A phenylalanine on a helix of the target, a bacterial GIY-YIG nuclease family protein, sits at the middle of this binding site, with a lysine and small polar residues to one side and isoleucines and a loop to the other. The binder is a helical miniprotein of 78 residues. All structures and binding outcomes here are computed, and none comes from an experiment.

Target sequence: MDKREIKRNYKQSLQQMGVYQIRNLVNGKIFIGSSKNIPAKFNSHQFTLEIGSHINRKLQEEYTQFGKDNFTFEILELVKSKEDPAYDYSYDIKLLEKVWLQKLNPFNERGYN

Starting binder: GRAALQAMTDKELEDYLKKLMRRYYRNKFRQAGEGPSAAVEARVEFETQEQYAELKGEYSRAGLIQFVLYLEGFLARQ

Predicted starting complex, target first:
């Protein structure tokens, strides 16, 4: 396997696109989001929550209160890849996010959305 | 402080924020048992560039300045 093939395979393995959740293990509250790069989005959530600067203030408050060991970051569903390299997944991802939002209803006391 | 950050050019702010992010990731990897090495520095650089791209895509300049202030405080408590 040459260096070009290794880099291509690495980039493809990092392009996990779809819907994810963050779950508070203490009270069961959840946050549902979507991303074209879920690993990078998880890293962003973890970074901003750890330093105290997360934009979702309800999630930030409880993360600080209960601590990082009480929150999980989980992929709910990946969008299936298409053969067309120019295909725009933005619409597919948003539709899938709406499905999961309807299914899990993470609003008010049920979650952070 | 905030005034000094507000006076920076966009490039100066980016460079400063990335400098702080590299310190953050070095500390994180060290706490996970990963001592200094060329491999760790490559991971630090990768994570820093990836995280900066995420923040830049979501936050205004004022938001990035606020992240710097939070990150400075966090690192000072390490």
């Amino acid at each position: 396997m040459d260096k070009r093939e290794i880099k291509r395979n690495y980039k493809q393995s990092l392009q996990q696109m779809g819907v994810y959740q963050i779950r508070n293990l203490v009270n069961g509250k959840i946050f549902i989001g979507s991303s074209k790069n879920i690993p990078a989005k998880f890293n962003s959530h973890q970074f901003t929550l750890e330093i105290g600067s997360h934009i979702n203030r309800k999630l930030q408050e409880e993360y600080t209160q209960f601590g990082k060991d009480n929150f999980t970051f989980e992929i709910l569903e990946l969008v299936k890849s298409k053969e067309d390299p120019a295909y725009d997944y933005s619409y597919d991802i948003k539709l899938l996010e709406k499905v999961w939002l309807q299914k899990l209803n993470p609003f008010n006391e049920r979650g952070y959305n | 402080g905030r005034a000094a950050l507000q006076a920076m050019t966009d490039k100066e702010l980016e460079d400063y924020l990335k400098k702080l992010m590299r310190r953050y990731y070095r500390n994180k990897f060290r706490q996970a048992g990963e001592g200094p090495s060329a491999a760790v520095e490559a991971r630090v650089e990768f994570e820093t560039q990836e995280q900066y791209a995420e923040l830049k895509g979501e936050y205004s300049r004022a938001g990035l300045i606020q992240f710097v202030l939070y990150l400075e405080g966090f690192l000072a408590r390490q």

Each candidate is built on the incumbent, the best design so far, and its substitutions carry forward only if it outranks that design.

## Candidate 1: F74N

Binder F74, on helix 4, rests against target E50 and I51. In the F74N variant, the bond with the target is predicted to be weaker than in the incumbent. No reliable pose emerges, but a small polar amide probably cannot cover target I51 as the ring does.

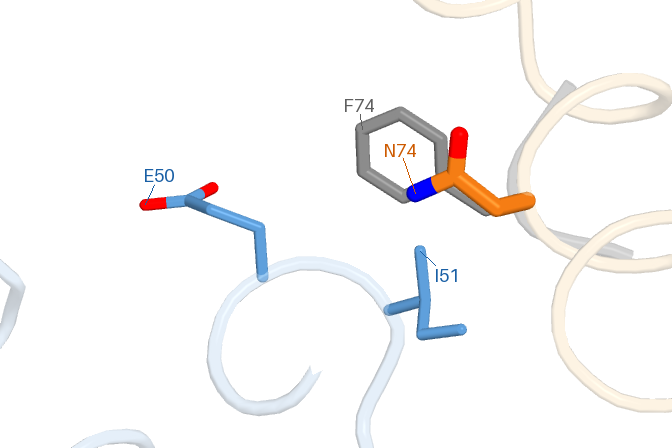
F74N beside target E50 and I51, with the old side chain gray, the new one orange and target residues blue. These views use one predicted model apiece and draw its polar contacts as dashes; some don't hold up in repeat predictions, and the text doesn't count them.

## Candidate 2: Q51Y+L55M+L71M+F74R

On binder helix 3, Q51 hydrogen-bonds to target S44 and lies against F47, while L55 grazes target F47 and T48. Binder L71 meets target F47 and I51, and F74 covers target E50 and I51. Swap in Q51Y+L55M+L71M+F74R and the design ends up a much weaker predicted binder. Its placement is uncertain. Crowding and added charge around the hydrophobic patch may both contribute.

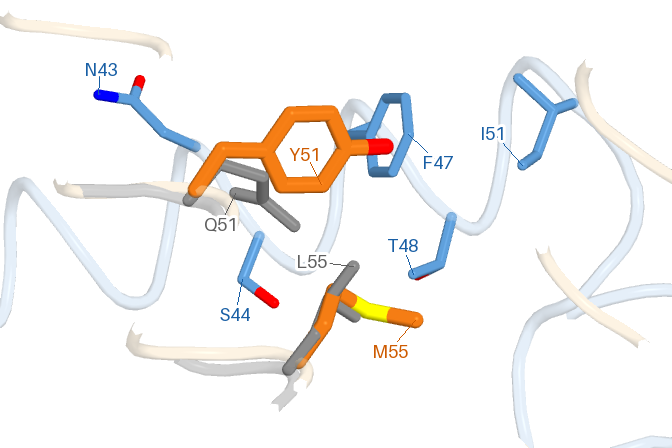
Q51Y and L55M laid onto the earlier pose, near target S44, F47 and T48.

## Candidate 3: E58R+F74E

Binder E58, on helix 3, forms a salt bridge with target K41, and F74 contacts target E50 and I51. Variant E58R+F74E, modelled against the target, shows a large loss in affinity. There is no dependable pose, though repulsion is plausible: arginine would face the target's lysine, and glutamate the target's glutamate.

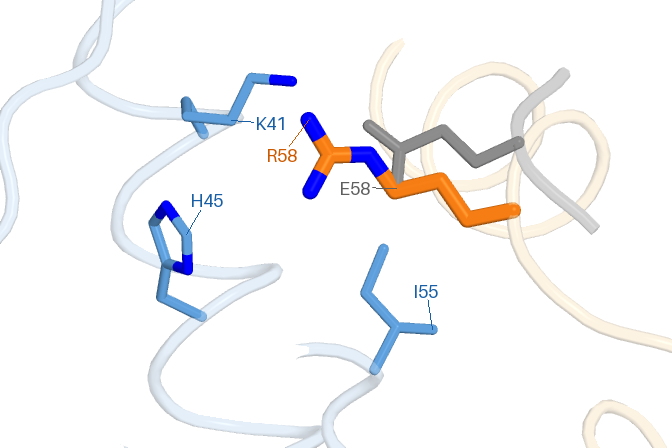
E58R with target K41, H45 and I55.

## Candidate 4: Y24L+E54L

Binder Y24, on helix 2, leans on target F47 and hydrogen-bonds to target E50. Binder E54, on helix 3, pairs with target K41 and touches S44. With Y24L+E54L, the computed complex seems far more loosely bound. The new contacts are unresolved, but leucine can supply neither the hydrogen bond nor the salt bridge.

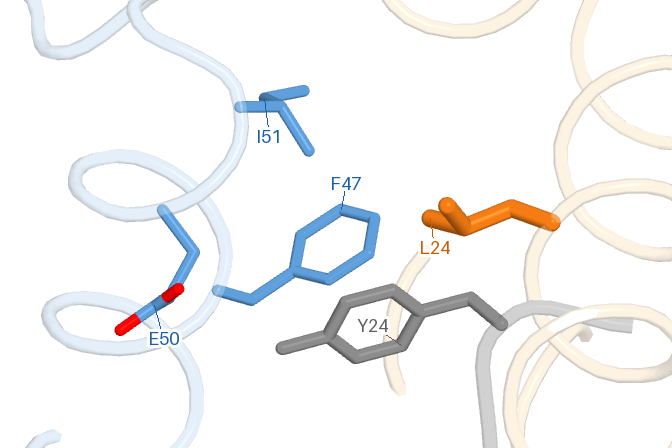
Y24L with target F47, E50 and I51.

## Candidate 5: L17M+F46E+Q51L+E58D

Binder L17, on helix 2, has no lasting target contact, and F46, on helix 3, brushes target Y10 and L14. Binder Q51 meets target S44 and F47, and E58 pairs with target K41. In the L17M+F46E+Q51L+E58D variant, binding is predicted to be much weaker than in the incumbent. Without a trustworthy pose, the loss cannot be traced to any one substitution.

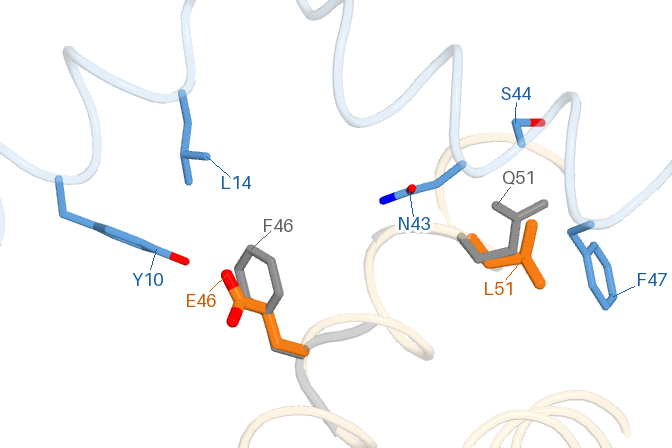
Q51L and F46E laid onto the earlier pose, near target Y10, L14, S44 and F47.

## Candidate 6: Q51L+E54Y+E58Q+Y59L

Binder Q51 hydrogen-bonds to target S44, E54 and E58 pair with target K41, and the binder's loop residue Y59 rests on target I55. Swap in Q51L+E54Y+E58Q+Y59L and the design is expected to bind much more weakly. It cannot be placed with confidence. Removing both acidic partners of the lysine is a likely contributor.

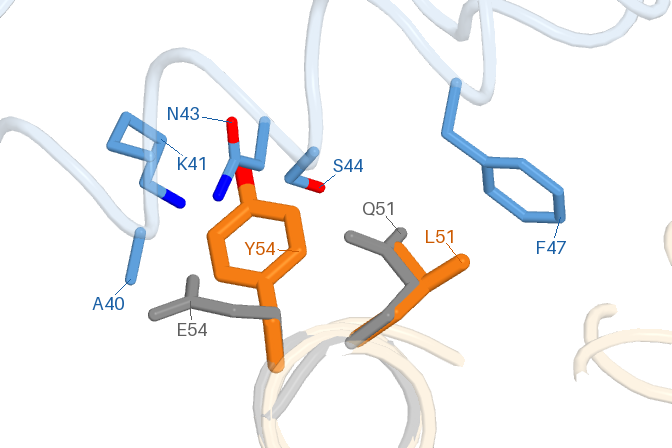
Q51L and E54Y laid onto the earlier pose, near target K41, S44 and F47.

## Candidate 7: L55Y

Binder L55 makes only glancing contact with target F47 and T48. Variant L55Y, assessed against the target, gives a loss in predicted affinity. The tyrosine sits more fully against both residues, so the contacts do not explain the result. Its bulk may be awkward so near the interface's center.

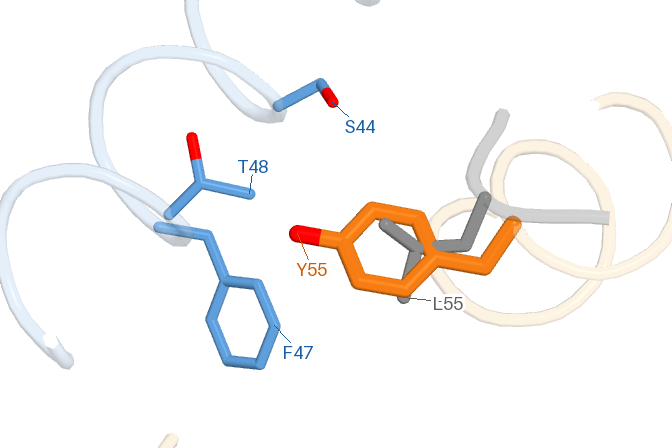
L55Y with target S44, F47 and T48.

## Candidate 8: Q51N+F74Y

Binder Q51 hydrogen-bonds to target S44 and touches F47, while F74 covers target E50 and I51. With Q51N+F74Y, the modelled complex seems about as tightly bound, and the incumbent stays. Binder N51 keeps the packing without the hydrogen bond, Y74 keeps its packing and adds a hydrogen bond to target E50, and E54 settles against target K41. Gains and losses may cancel, or each may matter little.

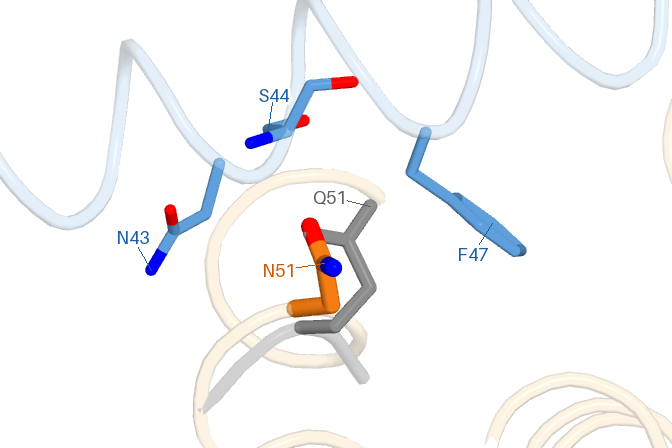
Q51N with target N43, S44 and F47.

## Candidate 9: Y24M+E58W+Y59F+F67S

Binder Y24 contacts target F47 and E50, E58 pairs with target K41, and Y59 meets target I55. Binder F67, on helix 4, spans target T48, I51 and S53. In the Y24M+E58W+Y59F+F67S variant, the predicted bond with the target is far weaker. No clear pose results; the loss of an acid and of hydrophobic surface could both matter.

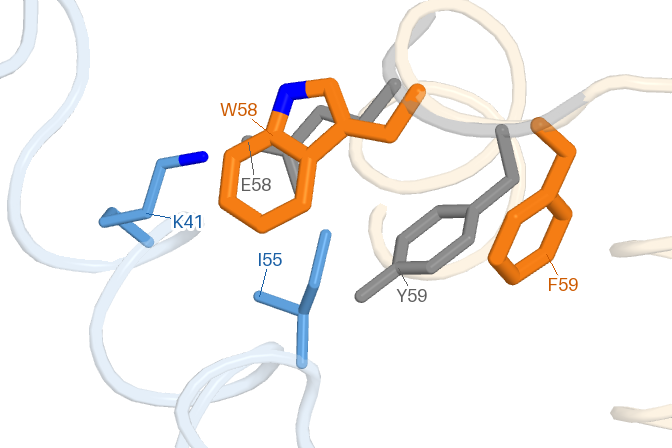
E58W and Y59F laid onto the earlier pose, near target K41 and I55.

## Candidate 10: Y24M+E54Q+Y70Q+F74L

Binder Y24 and F74 both contact target E50, and E54 pairs with target K41. Binder Y70, on helix 4, lies along target I51, G52 and S53. Swap in Y24M+E54Q+Y70Q+F74L and the design ends up a weaker predicted binder.

Binder M24 retains only target F47, and Q54 trades the salt bridge for a hydrogen bond. On helix 4, Q70 hardly reaches the target, L74 makes no lasting contact, and L71 loses target F47. The cost probably reflects this general thinning of the interface.

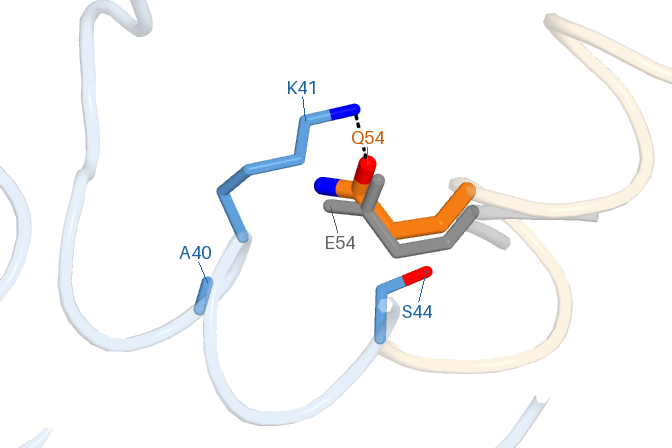
E54Q with target A40, K41 and S44.

## Candidate 11: E50W+Q51W+F67S+Y70F

The binder's own E50, on helix 3, touches target A40, and Q51 meets target S44 and F47. Binder F67 and Y70 both contact target I51 and S53. Variant E50W+Q51W+F67S+Y70F shows a large loss in computed affinity. Its binding geometry is uncertain, but adjacent tryptophans may be too large to lie against the target helix.

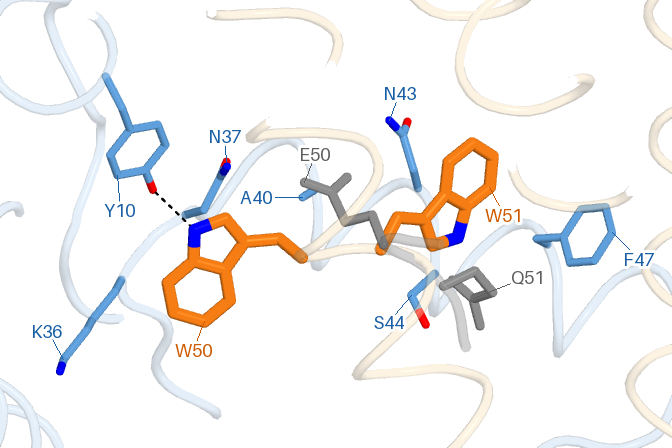
Q51W and E50W with target A40, N43, S44 and F47.

## Candidate 12: K28H+E54K

Binder K28, on helix 2, skims target Q46, and E54 forms a salt bridge with target K41. With K28H+E54K, the predicted complex seems far more loosely bound. No convincing pose is found. The charge reversal beside the target's lysine is the likelier cause, although it is not tested alone.

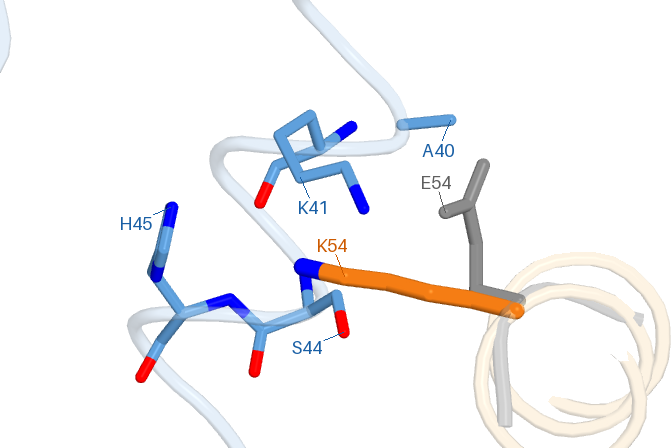
E54K laid onto the earlier pose, near target A40, K41 and S44.

## Candidate 13: F67V

Binder F67 presses against target T48, I51 and S53. In the F67V variant, the bond with the target is predicted to be much stronger, and this design becomes the incumbent.

Valine only brushes target F47, I51 and S53, while binder E54 gains packing against target K41. Local contacts alone do not explain so large a gain. A compact hydrophobic side chain may let the helices seat better than the ring allows.

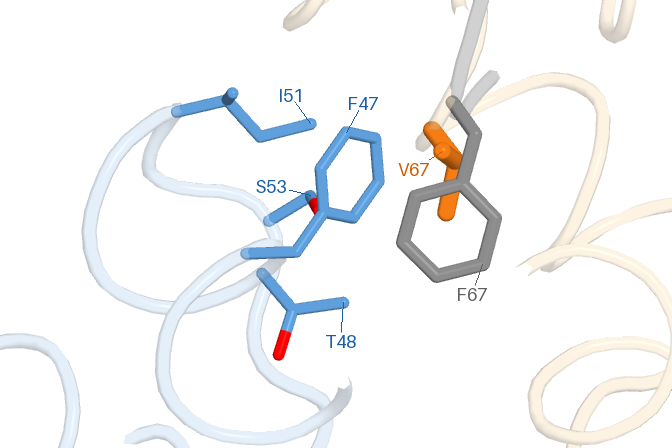
F67V with target F47, T48, I51 and S53.

## Candidate 14: E58H

In the new incumbent, binder E58 still pairs with target K41. Swap in E58H and the design ends up a much weaker binder in the prediction. Histidine scarcely reaches target K41 and I55, and binder E54 loses contact with target A40. This lone substitution suggests that position 58 needs a negative charge, which histidine lacks.

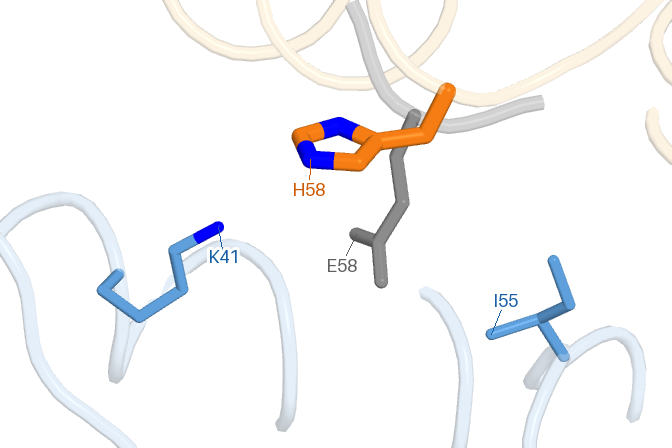
E58H with target K41 and I55.

## Candidate 15: Y25A

Binder Y25, on helix 2, just reaches target F47. Variant Y25A, modelled against the target, shows essentially no change in affinity and is not kept. Alanine makes no steady contact. Binder M21 loses target F47, and Y24 loses its hydrogen bond to target E50. Binder Q51 gains contact with target N43 and shifts its hydrogen bond to the S44 backbone. The ring appears dispensable despite these adjustments.

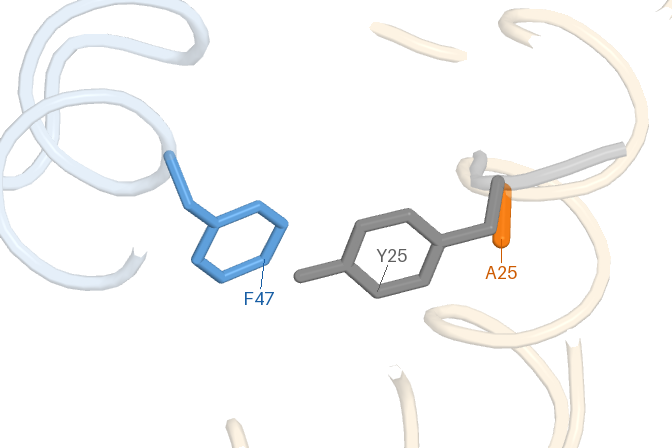
Y25A with target F47.

## Candidate 16: Y24F+E50W+E54W+Y70R

Binder Y24 hydrogen-bonds to target E50, binder E50 touches target A40, E54 pairs with target K41, and Y70 lies along target I51 to S53. With Y24F+E50W+E54W+Y70R, the computed complex seems much more loosely bound.

Binder W50 reaches target N37 and hydrogen-bonds to S44, R70 stays against target I51 and S53, and other contacts appear elsewhere. However, binder F24 lacks the hydrogen bond and W54 loses target K41. The added contacts apparently cannot replace those polar pairings.

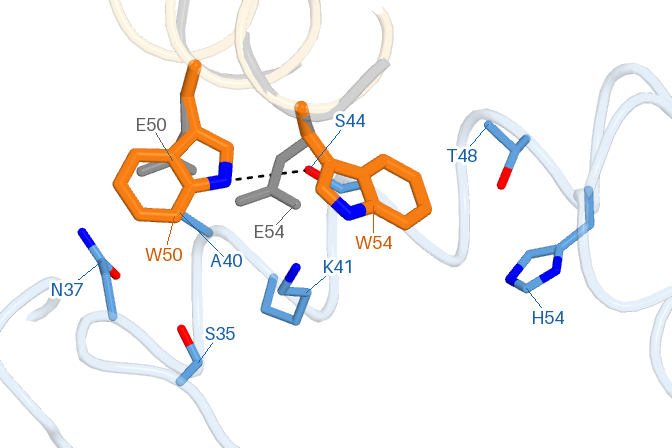
E54W and E50W near target N37, A40, K41 and S44, with the old binder laid onto the new pose.

## Candidate 17: E50Q+Q51V

Binder E50 touches target A40, while Q51 hydrogen-bonds to target S44 and the N43 backbone and rests on F47. In the E50Q+Q51V variant, predicted binding is stronger, and both substitutions join F67V in the incumbent.

Binder Q50 keeps target A40 and adds a hydrogen bond to N43, and V51 fits against target N43, S44 and F47. Binder E47 also hydrogen-bonds to target N43, and L55 closes onto target F47. The shorter valine may bring helix 3 nearer, but its effect cannot be separated from the glutamine's.

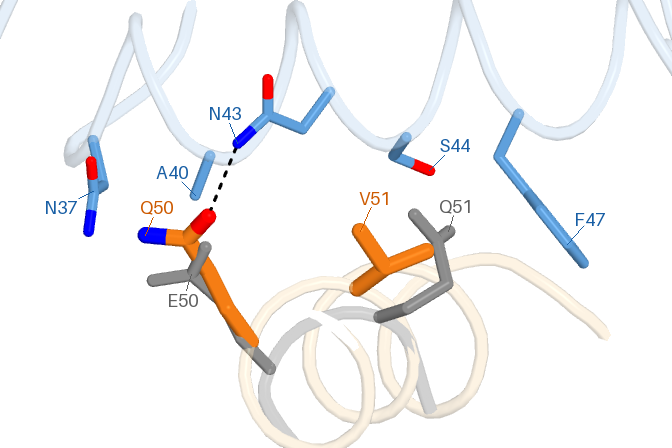
Q51V and E50Q with target A40, N43, S44 and F47.

## Candidate 18: E47L+E58D+G63Q+Y70D

Binder E47, on helix 3, hydrogen-bonds to target N43, and E58 pairs with target K41. On helix 4, G63 has no regular contact, and Y70 covers target I51 to S53. Swap in E47L+E58D+G63Q+Y70D and the design ends up a stronger predicted binder, so all four are kept.

Binder L47 only grazes target N43, D58 preserves the salt bridge, Q63 reaches target I55, and D70 hydrogen-bonds to target S53. Binder K28 gains a salt bridge with target E50, though it also nears the like charge of target K68. A better hold on the target loop may account for the gain, but no substitution is isolated.

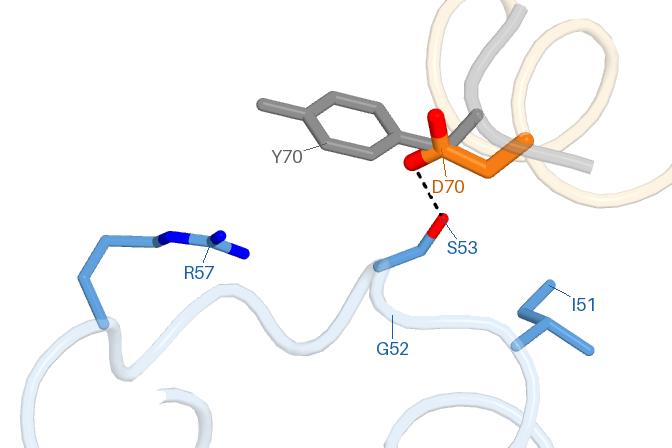
Y70D with target I51, G52, S53 and R57.

## The best design

Candidate 18 is the best overall, with far stronger predicted binding than the start and a confidently modelled interface. It carries E47L+E50Q+Q51V+E58D+G63Q+F67V+Y70D.

Final binder: GRAALQAMTDKELEDYLKKLMRRYYRNKFRQAGEGPSAAVEARVEFLTQQVYAELKGDYSRAQLIQVVLDLEGFLARQ

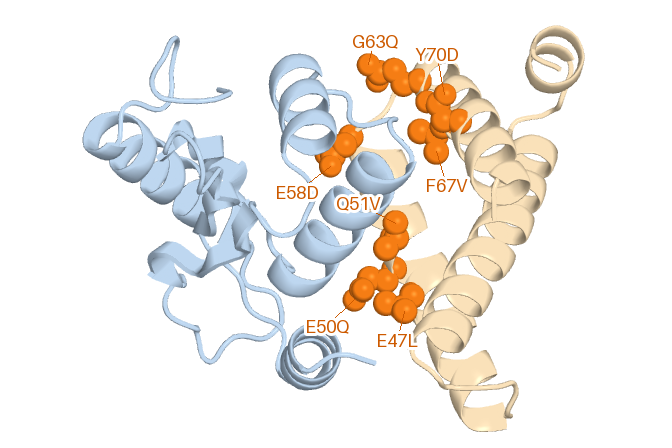
The final complex, with the target pale blue, the binder pale orange and side chains that differ from the start as orange spheres.

## What the target wants

The predictions favor a close hydrophobic fit around target F47 and I51, supplied by binder M21, Y24, V51, L55, V67, L71 and F74. Compact side chains suit binder positions 67 and, less certainly, 51. Position 74 does best with an aromatic ring, and tyrosine at 24 offers both packing and a hydrogen bond to target E50.

Target K41 calls for acids at binder positions 54 and 58, where 58 can be glutamate or aspartate. At the edges, the best design sets binder Q50 against target N43, K28 against target E50, D70 against target S53, and Y59 and Q63 against target I55, though none is tested alone.

The predictions disfavor neutral or positive replacements for the acids facing target K41, large rings at binder positions 51, 55 and 67, and removal of the ring at 74. Bulk added merely to make more contact is best avoided.